# Designing a nanobody against ribosomal protein bS20

A histidine, set in a helix among arginines, leucines and alanines, marked the site a nanobody was designed to recognize on the small ribosomal subunit protein bS20 from Planctomycetota. All structures and outcomes here were computed, and none was measured at the bench.

Target sequence: MPNSNSATKRLRQNVTRRDRNRAVKSDLRTQLRKVHAAVAAGDVATAEAEFIVVAKKLDQAGSSKIMHRNTASRTKSRLQKAIKAVKQKAAQ

Starting nanobody: QVQLQESGGGLVQAGGSLRLSCAASLKAFKLFDMGWFRQAPGKEREFVAAVNGSGGSTYYADSVKGRFTISRDNAKNTVFLQMNSLKPEDTAVYYCAGWGLLDPIGDEDSAFYWGKGTQVTVSS

Modelled complex:
């Protein structure tokens, strides 16, 4: 009976990958909430610092295909625009 | 401190109308999707309506389609719920809610911001 061990290995690998992908998405959601909170409060320094962390995680998610690259790029762009707008008002 | 503050609730006769407002103290308000939930006594909180940050897409629970209209004014940091043809079944506390980027709009567990609610009572 060939391939019994191979099918079992693939099933174990799929469960591990699903758990890893879920952890990546959960971590990304947590980091996005930090940026969202800082932007909503007008805290430019925190928003910029947390954006650096989130942008790396969005790039990683897009590269690993956990997220579509266009979604990752659009999310970064929207966050950058929001931070810029808050920063410009704070400078006035 | 971020706050969502609902207003416009009250007592109205069946067939009547009310307009709810939710004022948000959010910088970059249009980044956030906004919506409404409601909770009747003894029932679970349920989704009512949502609108995305740009205002281009709206979503409604089947029970309110055609009667309720959600809108937002991003210049005033306000979201509205126009409620027409009200029924006693619409009696509930109505809550304003907000979602950030990549949160599924309309999902109760994903809502990041919540108001404290406003009571709507529809009498027979």
């Amino acid at each position: 009976m060939p391939n019994s061990n191979s099918a079992t290995k693939r099933l174990r690998q799929n469960v591990t990958r699903r758990d890893r992908n879920r952890a990546v998405k959960s971590d990304l959601r947590t980091q996005l909430r930090k940026v969202h909170a800082a932007v909503a409060a007008g805290d430019v320094a925190t928003a910029e610092a947390e954006f650096i962390v989130v942008a790396k995680k969005l790039d990683q998610a897009g590269s690993s295909k956990i997220m579509h690259r266009n979604t990752a790029s659009r999310t970064k762009s929207r966050l950058q625009k929001a931070i810029k707008a808050v920063k410009q008002k704070a400078a006035q | 401190q971020v706050q969502l503050q609902e207003s416009g609730g009250g007592l109205v006769q069946a067939g009547g109308s009310l307009r709810l407002s939710c004022a948000a103290s959010l910088k970059a308000f249009k980044l956030f999707d906004m919506g409404w939930f409601r909770q009747a006594p003894g029932k679970e909180r349920e989704f009512v309506a949502a609108v995305n940050g740009s205002g281009g897409s709206t979503y409604y629970a089947d029970s309110v389609k055609g009667r309720f209209t959600i809108s937002r004014d991003n210049a005033k940091n306000t979201v509205f719920l126009q409620m027409n043809s009200l029924k006693p079944e619409d009696t509930a506390v109505y809550y304003c809610a907000g979602w950030g980027l990549l949160d599924p709009i309309g999902d109760e567990d994903s809502a990041f911001y919540w108001g404290k609610g406003t009571q709507v009572t529809v009498s027979s």

Residues are numbered sequentially along each chain, without an antibody numbering scheme. The starting model met the target mainly through the CDR1 and CDR3 loops. Each design was made from, and compared with, the best so far, called the template.

## D103V/F112P

In the binder's CDR3, Asp103 formed a salt bridge with target Arg29, and Phe112 lay against target Arg33 and His36. Predicted engagement was greatly reduced by D103V/F112P, and no reliable complex emerged. Valine removes the charge and proline constrains the backbone, so either could have been responsible.

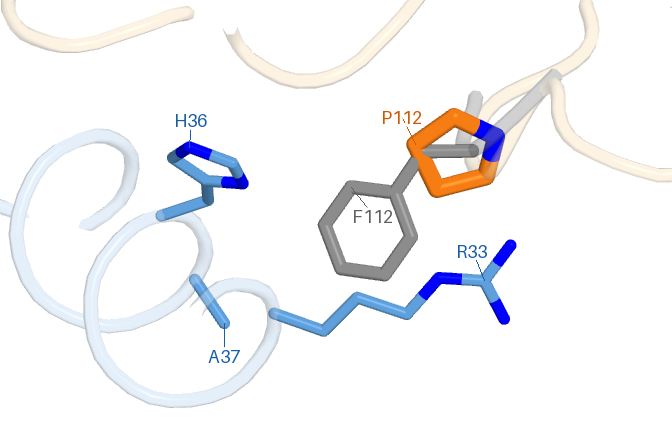
F112P, laid onto the template's pose, near target Arg33, His36 and Ala37, with the old side chain gray, the new one orange and target residues blue. These views use one predicted model apiece and draw its polar contacts as dashes; the text follows the consensus of the predictions, so the two can differ.

## L102E

Binder Leu102, also in CDR3, rested on target Leu32 and Thr75. L102E was predicted to hinder binding. The glutamate touched target Leu32 and Met67 and hydrogen-bonded to Thr75, while binder Asp103 gained a salt bridge with target Arg33. These gains probably did not repay the cost of placing a charge in largely nonpolar surroundings.

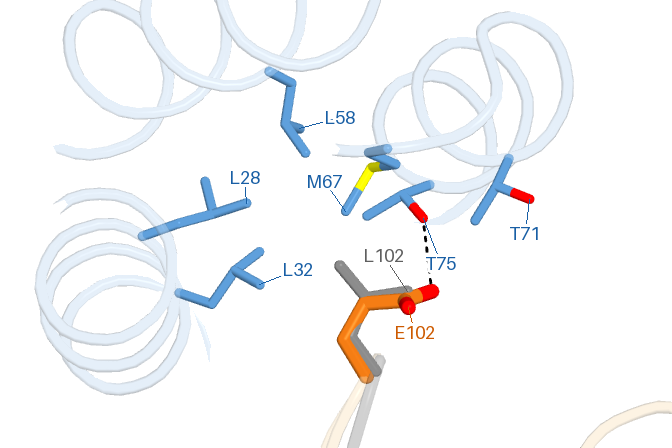
L102E with target Leu32, Met67 and Thr75.

## S110G

The backbone of CDR3 residue Ser110 hydrogen-bonded to target Arg33. In the model, S110G seemed highly unfavorable to binding, and the nanobody could not be placed with confidence. Glycine retains the backbone atoms needed for that bond, so the contacts do not explain the loss; added loop flexibility is one possibility.

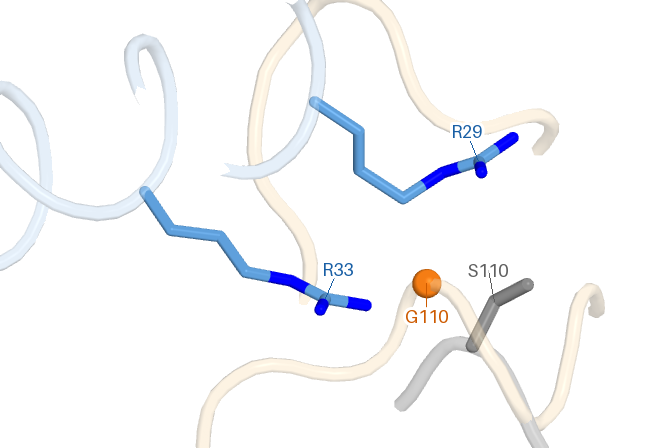
S110G with target Arg29 and Arg33.

## L102Q

Glutamine, polar but uncharged, replaced the binder leucine beside target Leu32 and Thr75. The expected effect of L102Q was much weaker binding, with no dependable pose. Since the neutral amide fared worse than glutamate, charge alone could not account for this position's behavior. Losing leucine's nonpolar fit was a plausible common cause.

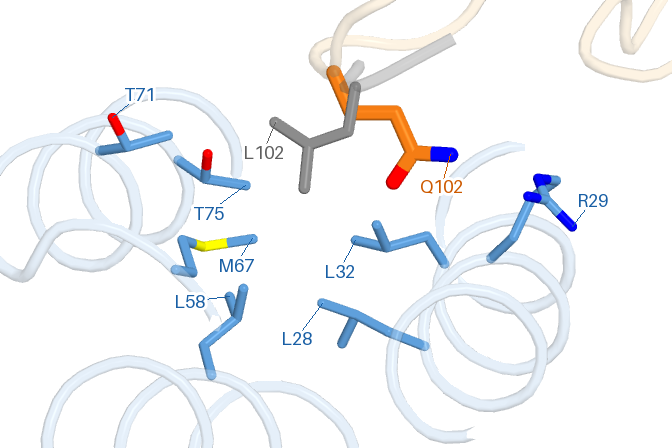
L102Q with target Leu32, Met67 and Thr75.

## L31P

In CDR1, binder Leu31 leaned on target Arg78 and Ala82. Modelling L31P suggested far poorer binding and left the complex uncertain. Proline has less reach than leucine and restricts the backbone, so it may have both removed packing and distorted the loop.

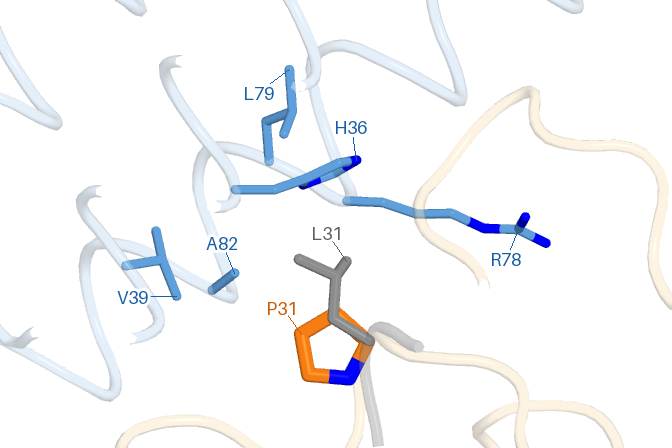
L31P with target Arg78, Leu79 and Ala82.

## L26F/L102F

Binder Leu26, in CDR1, touched target Ala40, while Leu102 touched target Leu32 and Thr75. Variant L26F/L102F behaved computationally as a severely compromised binder. Phe26 kept the Ala40 contact, and Phe102 met target Leu28, Leu32 and Met67 instead of Thr75. Binder Leu31, Leu101 and Asp103 also gained contacts, with target Leu79, His36 and Arg33 respectively. The added contacts do not explain the decline, and neither ring could be blamed alone.

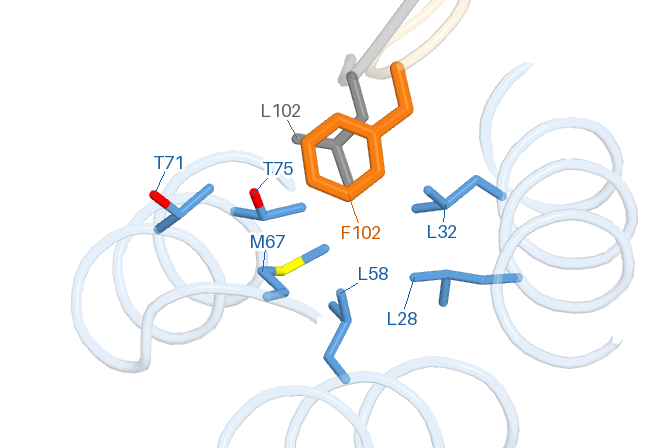
L102F with target Leu28, Leu32 and Met67.

## L102I

Isoleucine offered the same size and nonpolar character as the binder leucine against target Leu32 and Thr75. Computed engagement nevertheless fell sharply with L102I, and no trustworthy pose remained. Isoleucine branches closer to the backbone, which suggested that shape mattered here as well as hydrophobicity.

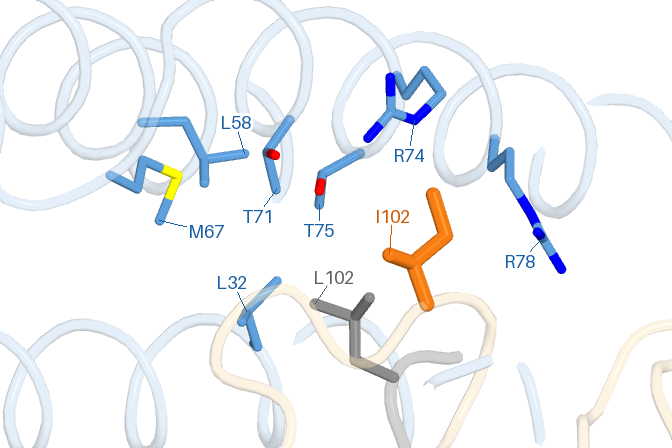
L102I with target Leu32, Thr75 and Arg78.

## F112D

The ring of binder Phe112 covered parts of target Arg33 and His36. F112D was predicted to hinder binding severely. The aspartate formed a salt bridge with Arg33 but no longer packed against either residue. Nonpolar contact with the histidine and the arginine's long side chain was apparently worth more than pairing charges.

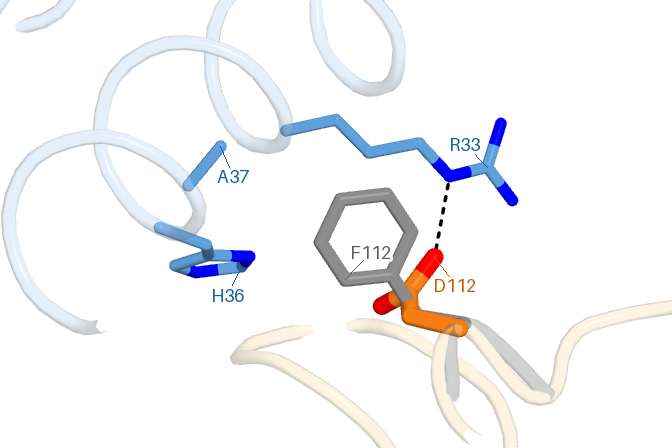
F112D with target Arg33, His36 and Ala37.

## L101K

CDR3 residue Leu101 nestled against target Thr75, Arg78 and Leu79, and its backbone hydrogen-bonded to target His36. L101K seemed strongly unfavorable to predicted binding, giving no credible complex. Lysine would probably have brought a positive charge close to Arg78 and into a spot suited to hydrocarbon.

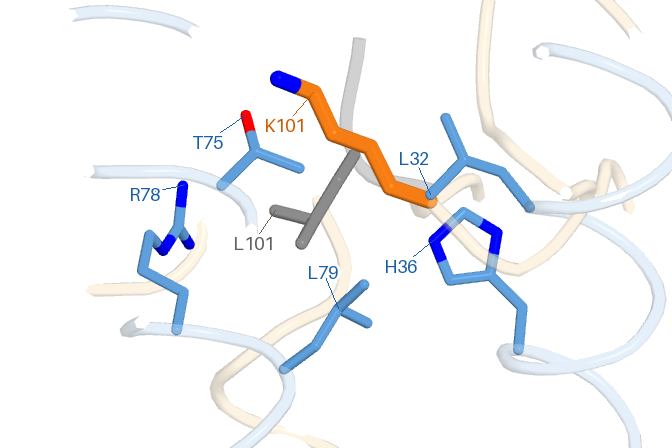
L101K, laid onto the template's pose, near target His36, Thr75, Arg78 and Leu79.

## L26G

Glycine removed the side chain with which binder Leu26 touched target Ala40. L26G was expected to leave binding about the same. Gly26 only grazed Ala40, and neighboring Lys27 lost its contact with target Gly42, so these contacts seemed dispensable. The template kept its leucine.

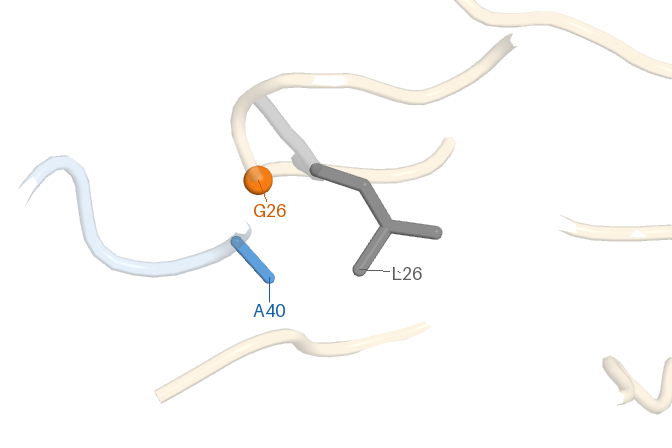
L26G with target Ala40.

## A28D/L101R

Binder Ala28, in CDR1, brushed target Val39, Ala82 and Val86, while Leu101 contacted target His36, Thr75, Arg78 and Leu79. Modelling A28D/L101R suggested much poorer binding, without a reliable pose. Arginine may have shared lysine's difficulty at position 101, but aspartate also put a charge beside a nonpolar patch, and the effects could not be separated.

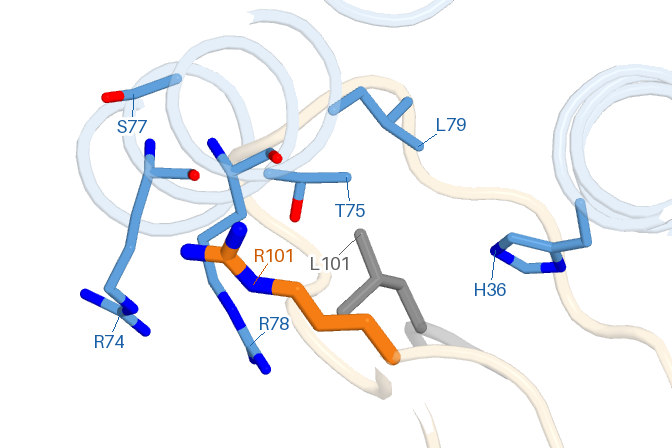
L101R, laid onto the template's pose, near target Thr75, Arg78 and Leu79.

## F32K/L102F

Binder Phe32, in CDR1, lay on target His36 and Ala40, and Leu102 on target Leu32 and Thr75. Variant F32K/L102F was predicted to be a badly impaired binder, and its placement was uncertain. Exchanging an aromatic ring for a charge, enlarging residue 102, or both may have spoiled the fit.

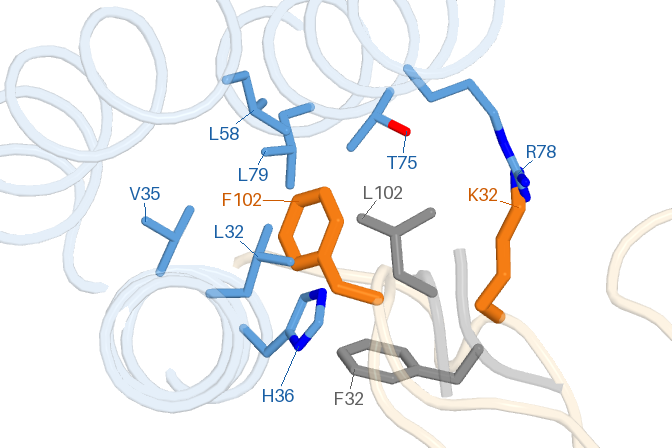
F32K/L102F, laid onto the template's pose, near target Leu32, His36 and Thr75.

## Y113F

Tyr113, at the end of the binder's CDR3, made only glancing contact with target His36, Ala37 and Ala40. Predicted engagement improved with Y113F. The phenylalanine settled against Ala40, perhaps because a ring without a hydroxyl better suited this small nonpolar surface. This design became the template.

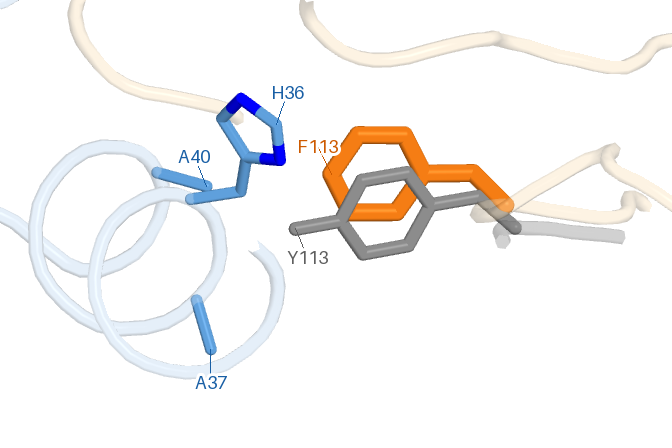
Y113F with target His36, Ala37 and Ala40.

## L102S/S110Y

In the new template, binder Leu102 contacted target Leu32, Met67 and Thr75, while Ser110 only skimmed target Arg29 and Arg33. L102S/S110Y was computed to hinder binding. Tyr110 lay against Arg29, but Ser102 scarcely reached Leu32 and Thr75. The lost leucine packing may have outweighed the new contact, although neither change was tested alone.

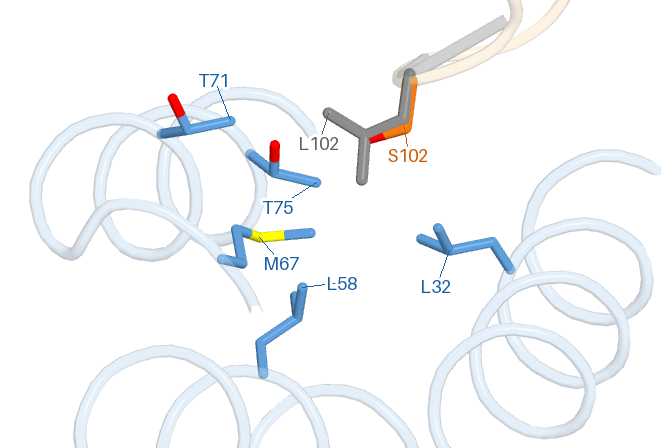
L102S with target Leu32, Met67 and Thr75.

## L102F/F112W

Larger side chains replaced binder Leu102, beside target Leu32, Met67 and Thr75, and binder Phe112, beside target Arg33, His36 and Ala37. L102F/F112W seemed very unfavorable to modelled binding and yielded no convincing complex. Crowding was a possible cause. Every design containing Phe102 had fared badly, but each had carried a second change.

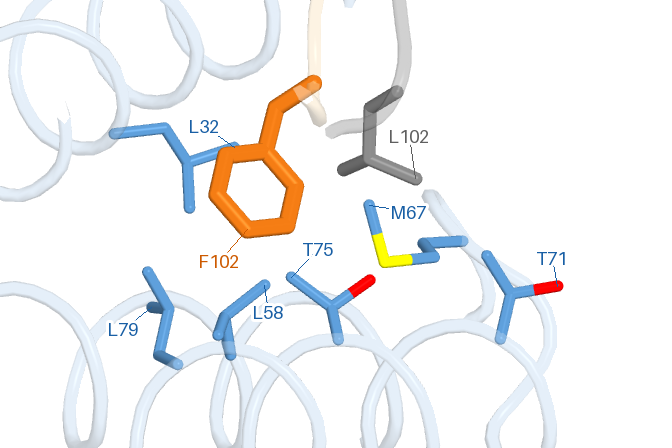
L102F with target Leu32, Met67 and Thr75.

## L26I/F112I

Binder Leu26 touched target Ala40, and Phe112 touched target Arg33, His36 and Ala37. The predicted effect of L26I/F112I was stronger binding. Ile26 stayed on Ala40, and Ile112 retained Arg33 and His36, so an aromatic ring was evidently not required there. The contacts did not explain the gain, and neither change could be credited alone. Both were carried forward.

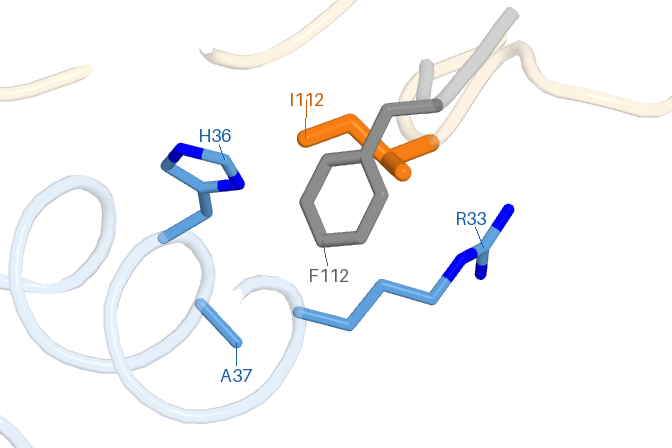
F112I with target Arg33, His36 and Ala37.

## The final design

The best design combined L26I/F112I/Y113F. It had a confidently modelled interface and was predicted to bind far better than the starting nanobody.

Final nanobody: QVQLQESGGGLVQAGGSLRLSCAASIKAFKLFDMGWFRQAPGKEREFVAAVNGSGGSTYYADSVKGRFTISRDNAKNTVFLQMNSLKPEDTAVYYCAGWGLLDPIGDEDSAIFWGKGTQVTVSS

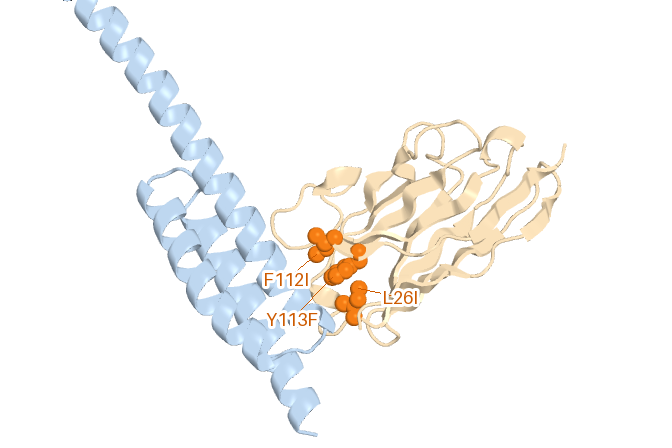
The final complex, with the target pale blue, the binder pale orange and side chains that differ from the start shown as orange spheres.

## What the target wants from a binder

The predictions favored closely fitted nonpolar side chains around target His36. In CDR3, they favored leucine at position 101, against target Thr75, Arg78 and Leu79, and at 102, against target Leu32, Met67 and Thr75. Even isoleucine was a poor substitute at 102. Position 112 suited isoleucine or phenylalanine over target Arg33 and His36, and 113 suited phenylalanine on target Ala40.

In CDR1, the favored design kept Leu31 against target Arg78 and Ala82, Phe32 against target His36 and Ala40, and a small Ala28 beside target Ala82, although only position 31 was tested alone. Position 26 was more forgiving, tolerating glycine and ending as isoleucine.

Polar contacts came largely from the binder's backbone: Lys27 bonded to target Ala40, Leu101 to His36, and Ser110 and Ala111 to Arg33. Binder Asp103 kept its salt bridge with target Arg29.

The predictions argued against proline at 31, glycine at 110, polar side chains at 102 and, less certainly, added bulk there. Despite the site's arginines, they also disfavored trading nonpolar packing for charge at 101, 102 or 112, even when a new hydrogen bond or salt bridge formed.